Designing a minibinder against the acyltransferase YncA

A histidine, whose ring can both pack against other side chains and form hydrogen bonds, sits on a helix of our target, the L-amino acid N-acyltransferase YncA from Bacillaceae. The sequence used may be a single domain of the protein.

Target sequence: MTIRRATHNEIAIIRSYGDKVRDEASLGYLANSPYAAEELKGFNDYFISEDKGVIQGWVLVGESFDYYTSQTTGMILELYVFKEHRNRGLGKILIKSALSYFKHLGLNRIHLNVFSGNHAKKLYEKLGFKEVSTVMEKKI

Starting binder, 85 residues: RRRRRRRILEAFLDLIDAVLEDQGVGPIDDDDHRVRIDFDDDGRVEAIVIVDDPDDGDYDEYIFEQRFDEDNNDFEFDWHVERRR

The predicted pose of the binder on its target:
Amino acid sequence: MTIRRATHNEIAIIRSYGDKVRDEASLGYLANSPYAAEELKGFNDYFISEDKGVIQGWVLVGESFDYYTSQTTGMILELYVFKEHRNRGLGKILIKSALSYFKHLGLNRIHLNVFSGNHAKKLYEKLGFKEVSTVMEKKI
Amino acid sequence: RRRRRRRILEAFLDLIDAVLEDQGVGPIDDDDHRVRIDFDDDGRVEAIVIVDDPDDGDYDEYIFEQRFDEDNNDFEFDWHVERRR
């Protein structure tokens, strides 16, 4: 079993699941949203979990500049595990691999966003992530 | 250098513990495990965790490797298990 950077062909495969991944992560809020796909187009740092050439899941990482600290922040932008590989700790392994990657880069502040009701929040909290802010919406 | 190596090792051990948990065995610091860790200055680290089968004296070797290629910002983490009789 290997955690590694996706190849160019593997990125194309991963992106073909983009709408499904966003729909599942948002519990339907982003279903068929073109804006969510557009925001991720600039990011190509996919790390996959694979076994004997079979992709089991991936994590998308990135960086952004934090104007408050004048430091670069690591970003976890997407986490997906195929249904048949879930509930076996693979999501935890993928996130810890992303954290190891960021540590090698010298980045020590890592952000992510999680949609309300997404059970992955419990996983992130167990891994030491703490809530910093909340986006609230009212339709008028 | 020494601080960077420690951070890299800590991250590696965290990954190993996540894998061992998924495999239904104790963490790397379990008193019943035999552990070997080799680390070099190139950001490559390897571990062998030996887990005894309580029933028949057989054992499993969990072999872990992590490497980081600074030129390409490539990260890789590999593991497999070998059953010994």

That histidine is the target's His104. The binder meets its helix mainly with helix 1 and strands 3 and 4, and strand 4 also pairs with the target's first strand. Every structure and binding outcome here comes from computation, not from experiment. Each mutant carries one or two swaps in the binder and is compared with the baseline, the best design so far, which at first is the starting binder.

What happens if Phe77 goes to Ile and Asp78 to Leu, both in strand 4? Prediction: the modelled interface deteriorates, and the baseline stays. Ile77 keeps the backbone hydrogen bond and packing with the target's Ile3 and also reaches Ser97. Leu78 only grazes the target's Thr2, to which Asp78 was hydrogen bonded. Losing either that bond or the aromatic ring could be responsible.

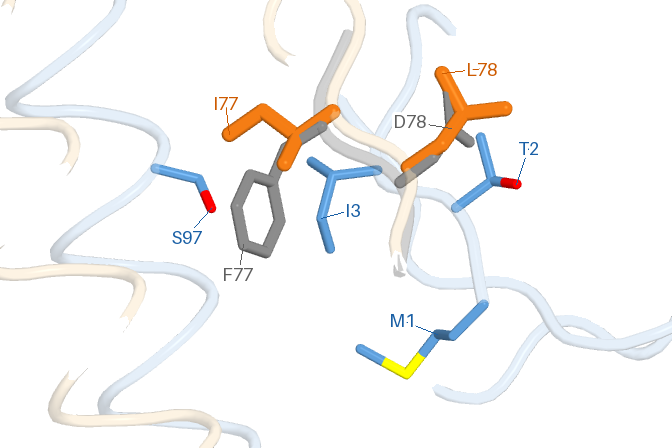
Phe77 to Ile and Asp78 to Leu beside the target's Met1, Thr2, Ile3 and Ser97, with old side chains gray, new ones orange and target residues blue. Each close-up shows one of several predicted models, with close polar atoms joined by dashes; the text follows the consensus of the predictions, so the two can differ.

How does the binder fare with Leu15 to Gly in helix 1 and Glu76 to Ser in strand 4? Prediction: it is predicted to bind far worse, and no reliable complex emerges. Leu15 lay against the target's Lys96 and Ser97, and Glu76 against its Thr2 and Arg4. Glycine removes a side chain and tends to loosen helices, while serine shortens the reach of position 76. Either could matter, and both are dropped.

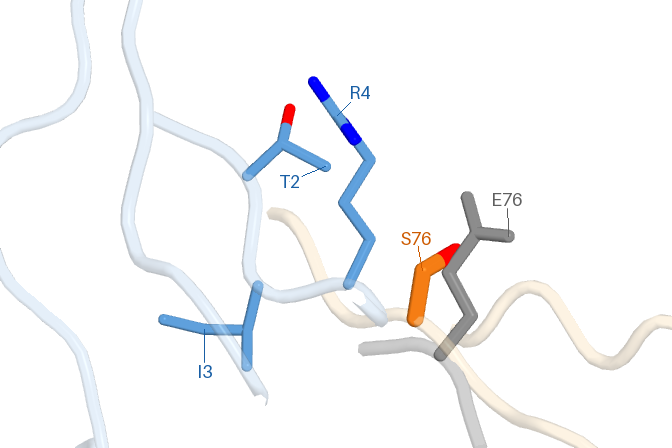
Glu76 to Ser near the target's Thr2, Ile3 and Arg4.

What about Arg7 to Leu with Ala11 to Ser, both in helix 1? Prediction: the modelled interface improves, and this mutant becomes the baseline. Ala11 simply rested on the target's Ser100, whereas Ser11 hydrogen bonds to it and also packs against Lys103. Leu7, like the arginine before it, hardly meets that lysine, but it removes a positive charge nearby. The binder's Gln66 gains a hydrogen bond to His104, and its Ala18 eases away from the target's Lys92. The benefit belongs to the pair of swaps.

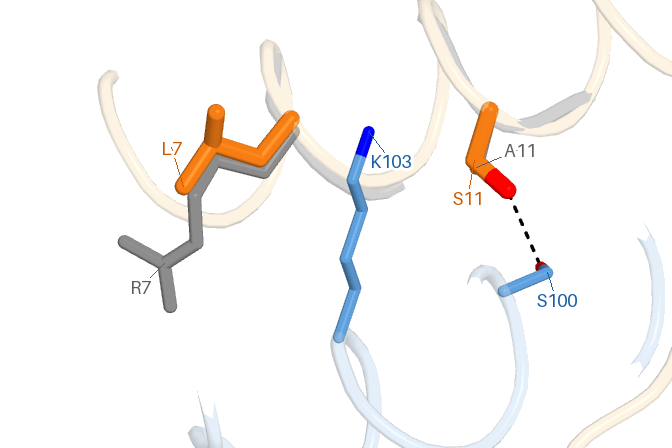
Ala11 to Ser and Arg7 to Leu with the target's Ser100 and Lys103.

Can strand 4 take Phe77 to Asp? Prediction: the swap is strongly disfavored by the calculation and is discarded. The mutant finds no dependable binding position. Phe77 packed against the target's Ile3, and a short, charged side chain is probably a poor partner for that hydrophobic residue. Aspartate is also a weak strand former.

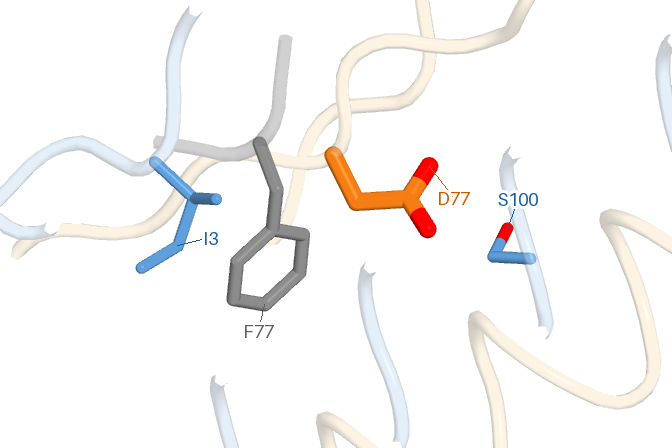
Phe77 to Asp, laid onto the earlier design's pose, with the target's Ile3 and Ser100.

What follows from Ser11 to Ala in helix 1, together with Trp79 to Gln in strand 4? Prediction: the pair is predicted to be about neutral, so the baseline keeps Ser11 and Trp79. Ala11 gives up the hydrogen bond to the target's Ser100 and the contact with Lys103. Gln79 keeps the backbone bond to the target's Met1 but loses the packing. Gains elsewhere, including a salt bridge from the binder's Asp22 to the target's Arg88, may compensate. Neither the serine nor the tryptophan looks indispensable.

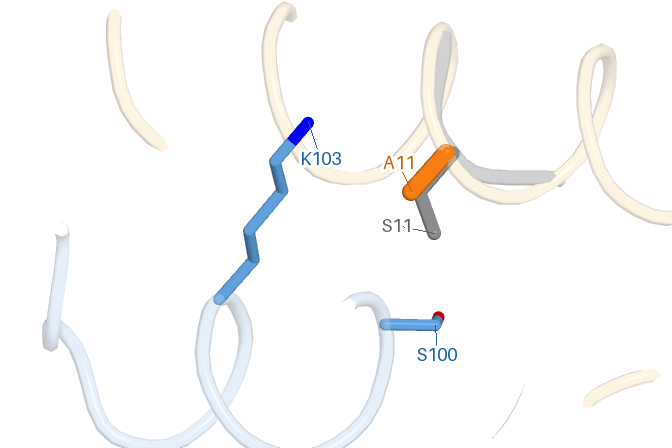
Ser11 to Ala beside the target's Ser100 and Lys103.

Does Phe68 to Leu, in strand 3, make a difference? Prediction: predicted affinity is much lower, and Phe68 stays. The ring spanned the target's Tyr101, His104 and Leu105, while leucine reaches only His104. The binder's Ile8 also loses touch with His104, and its Gln66 loses hydrogen bonds to Ser100 and His104, although its Arg4 gains one to the histidine. This patch seems to need the breadth of a ring as well as a hydrophobic surface.

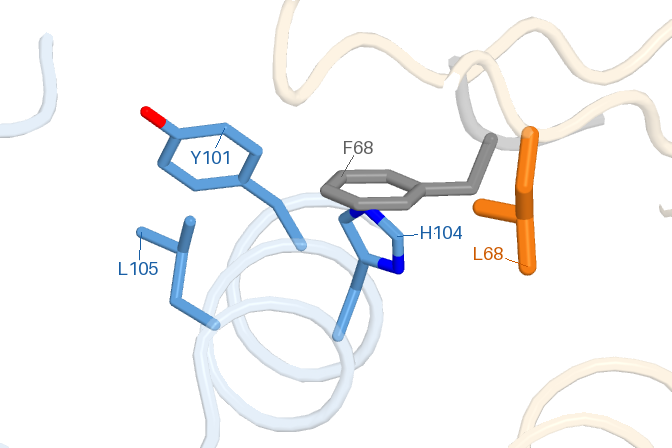
Phe68 to Leu against the target's Tyr101, His104 and Leu105.

How do Leu15 to Asp in helix 1 and Glu76 to Tyr in strand 4 turn out? Prediction: they are predicted to be highly deleterious and are not kept. The complex cannot be modelled with confidence. Aspartate puts a charge where leucine covered the target's Lys96 and Ser97, and tyrosine removes an acid from beside the target's Arg4. The same positions changed in an earlier mutant, so their effects remain entangled.

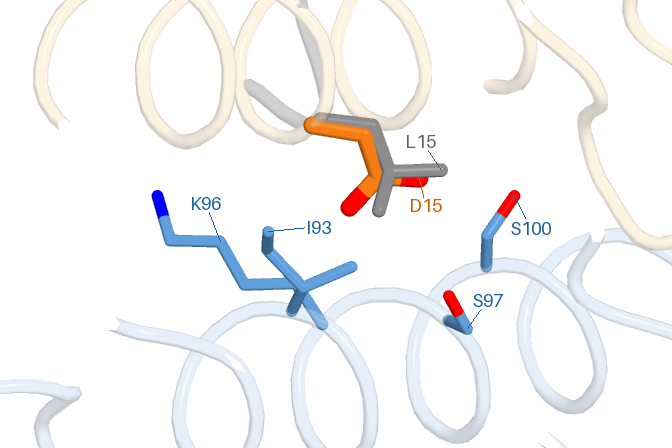
Leu15 to Asp, laid onto the earlier design's pose, with the target's Ile93, Lys96, Ser97 and Ser100.

What does Asp78 to Thr do alone in strand 4? Prediction: predicted affinity is essentially unchanged, and the baseline stands. Threonine, which suits strands well, still packs on the target's Thr2 but makes no hydrogen bond to it. That bond therefore appears optional. This casts some suspicion on Ile77 in the first mutant, though Leu78 was never tested alone.

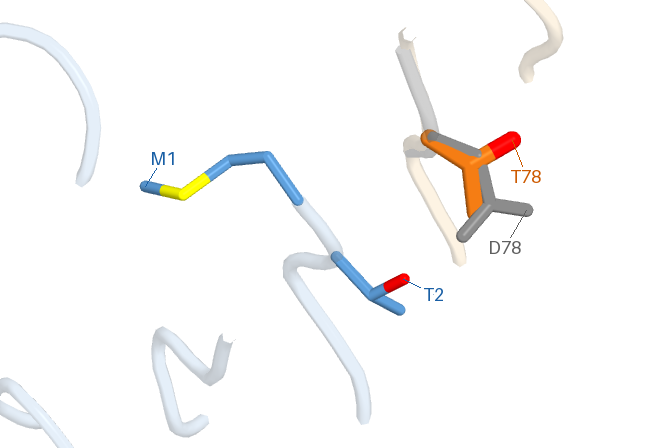
Asp78 to Thr next to the target's Met1 and Thr2.

Suppose Val19 goes to Tyr in helix 1 and Asn73 to Leu in strand 4: what then? Prediction: the modelled interface deteriorates sharply, and neither swap is retained. Tyr19 only brushes the target's Ile93, as valine did. Leu73 preserves the backbone hydrogen bond to the target's Arg5 and the packing on Leu105. The contacts do not explain this result.

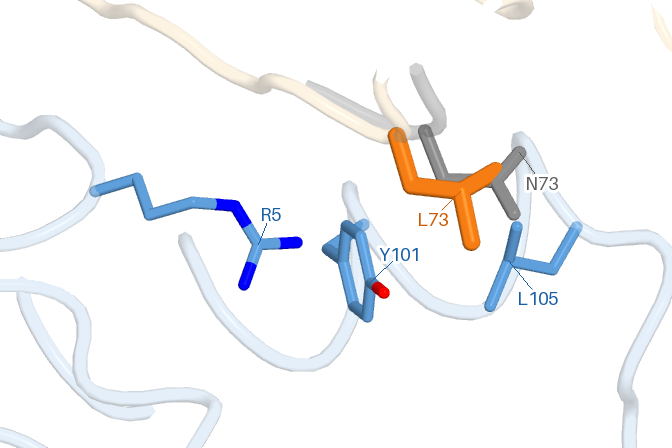
Asn73 to Leu with the target's Arg5, Tyr101 and Leu105.

What is the effect of Asp22 to Tyr, in helix 1? Prediction: the calculation has no real preference, so Asp22 remains. Aspartate touched the target's Arg88, and tyrosine spreads further, over Met1, Gly89, Leu90 and Ile93 as well. The added packing may be offset by losing a negative charge beside the arginine. Covering more surface does not automatically help.

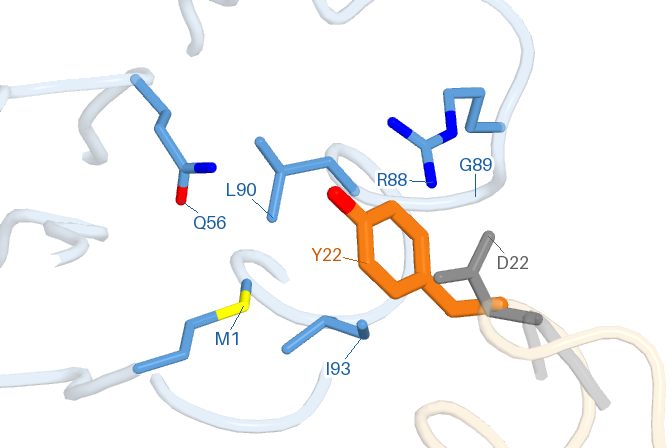
Asp22 to Tyr among the target's Met1, Gln56, Arg88, Gly89, Leu90 and Ile93.

How does strand 4 respond to Asn73 to Val and Glu76 to Trp? Prediction: the mutant is predicted to bind much worse and is set aside, with no trustworthy placement on the target. Asn73 sat by the target's Arg5 and Leu105, and Glu76 by its Thr2 and Arg4. Both swaps bring hydrophobic side chains to a stretch rich in arginine, which may suit it poorly. Every mutant lacking Glu76 has scored badly, but each had a second swap.

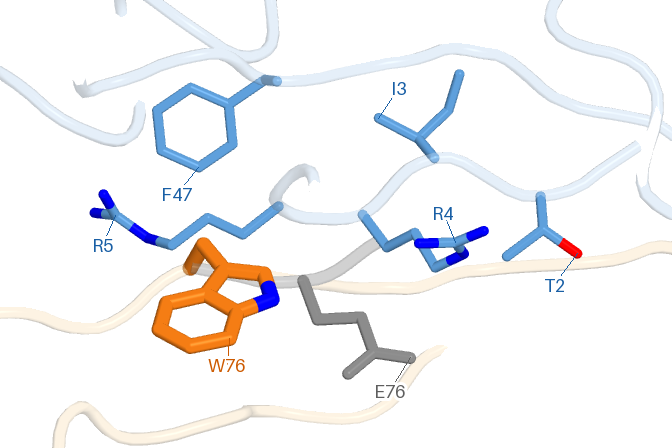
Glu76 to Trp near the target's Thr2, Ile3, Arg4, Arg5 and Phe47.

What comes of Leu15 to Phe in helix 1 with Phe75 to Met in strand 4? Prediction: the calculation heavily disfavors the pair, yielding no convincing complex, and the baseline holds. Phe75 nestled among the target's Phe47, Ser97, Ser100, Tyr101 and His104. Flexible methionine may fill that space less well, and a ring at 15 may crowd the target's Lys96 and Ser97.

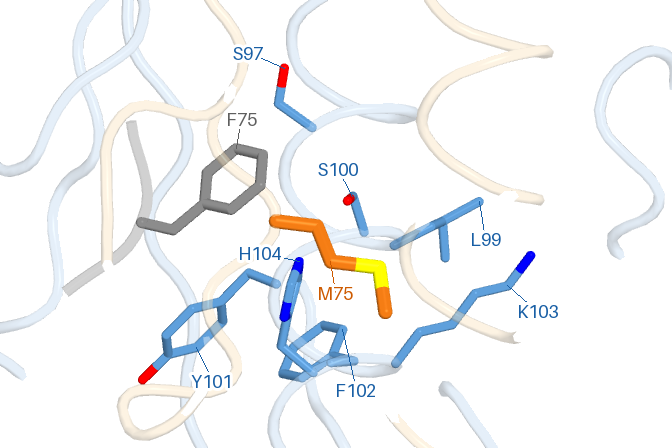
Phe75 to Met, laid onto the earlier design's pose, with target residues including Ser97, Ser100, Tyr101 and His104.

And what of Phe75 to His by itself? Prediction: predicted affinity is far lower, so Phe75 stays. Histidine still packs on the target's Ser97 and Tyr101 and even hydrogen bonds to Ser100, but it loses Phe47 and His104. The binder's Gln66 also drops its bond to His104. A large nonpolar ring appears to be worth more here than an added polar contact.

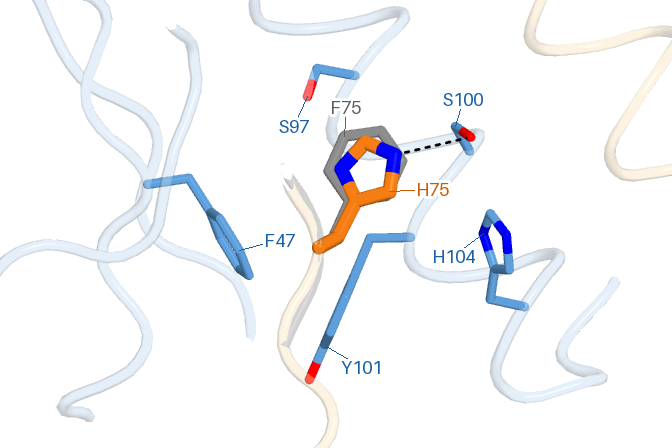
Phe75 to His among the target's Phe47, Ser97, Ser100, Tyr101 and His104.

Where do Asp74 to Asn and Phe77 to Tyr, both in strand 4, leave the design? Prediction: it is predicted to bind far worse, its position on the target is uncertain, and both swaps are dropped. Uncharged asparagine cannot make the salt bridge that Asp74 formed with the target's Arg5. Tyrosine adds a hydroxyl to the ring that lay on the target's Ile3. Either small change might be costly.

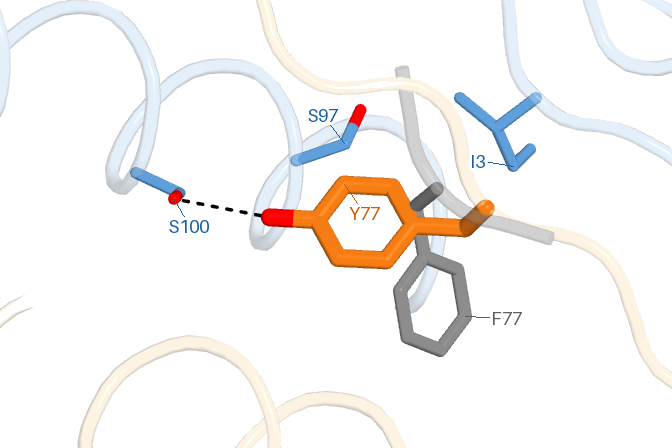
Phe77 to Tyr with the target's Ile3, Ser97 and Ser100.

What happens with Ala18 to Trp, in helix 1? Prediction: the modelled interface deteriorates badly, and Ala18 is kept. Alanine made only glancing contact with the target, while tryptophan packs on its Gly89, Lys92 and Ile93. However, the binder's Glu21 loses its salt bridge to Lys92, its Asp22 leaves Arg88, and its Leu15 leaves Ser97. The bulky ring probably wedges the helix away from the target.

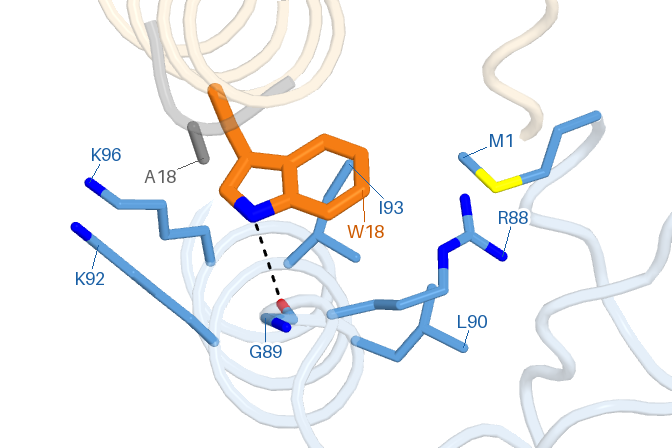
Ala18 to Trp with target residues including Arg88, Gly89, Lys92, Ile93 and Lys96.

How does Asn73 to Arg, in strand 4, compare? Prediction: the swap is predicted to be beneficial, and it joins the baseline. Arginine keeps the backbone hydrogen bond to the target's Arg5 and the packing on Leu105, and adds a salt bridge to the target's Glu63. That bridge, which leucine and valine could not offer, likely explains the gain, even though the binder's Gln66 loses its hydrogen bond to His104.

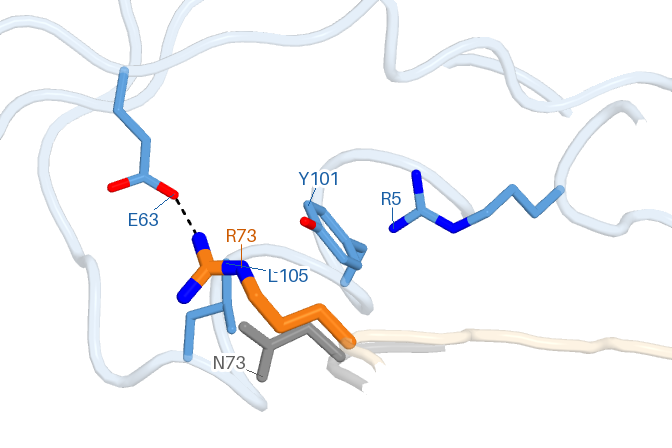
Asn73 to Arg with the target's Arg5, Glu63, Tyr101 and Leu105.

What does Ala18 to Arg bring to helix 1? Prediction: predicted affinity is much lower, with no credible complex, and the swap is not adopted. Alanine sat lightly beside the target's Lys92, Ile93 and Lys96. Arginine may be repelled by the lysines, but since uncharged tryptophan also fared poorly, lack of room is the simpler inference.

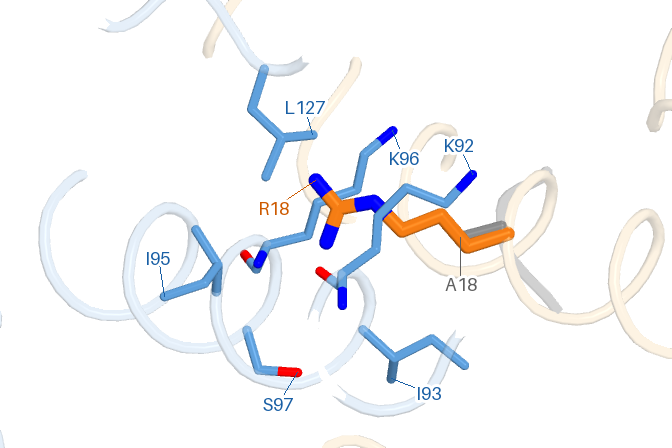
Ala18 to Arg, laid onto the earlier design's pose, with target residues including Lys92, Ile93, Lys96 and Ser97.

The best design overall carries Arg7 to Leu, Ala11 to Ser and Asn73 to Arg. It is predicted to bind better than the starting binder, and its interface is modelled with confidence.

Final binder: RRRRRRLILESFLDLIDAVLEDQGVGPIDDDDHRVRIDFDDDGRVEAIVIVDDPDDGDYDEYIFEQRFDEDNRDFEFDWHVERRR

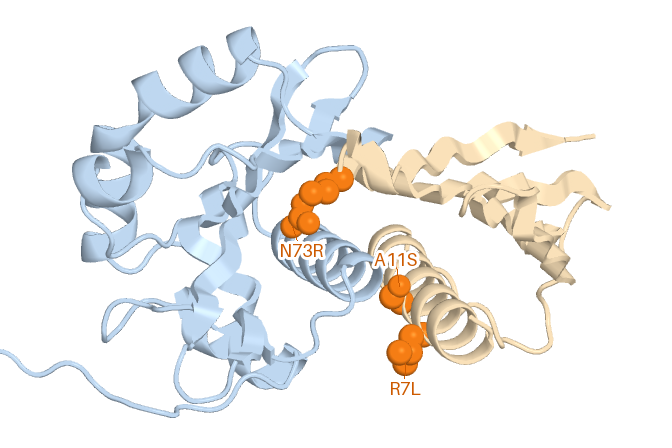
The final complex, with the target pale blue, the binder pale orange and the side chains that differ from the start as orange spheres.

The predictions favor a binder whose strand 4 pairs with the target's first strand and carries the interface with phenylalanines, helped by strand 3. Phe68 covers the target's Tyr101, His104 and Leu105, Phe75 fits between its Phe47 and His104, and Phe77 lies on its Ile3. Smaller or more polar replacements at these positions are best avoided. At 73, the calculation prefers an arginine that reaches the target's Glu63. The binder's Asp74, Glu76 and Leu15 are prudent to keep, though none was changed alone.

Along helix 1, the predictions favor a small side chain at 18, where bulk is disfavored and may cost the salt bridge between the binder's Glu21 and the target's Lys92. Leu7 with Ser11 is favored as a pair, with the serine's own share uncertain. Binder positions 22 and 78, and probably 79, allow more freedom, but extra contacts that displace existing ones are to be avoided.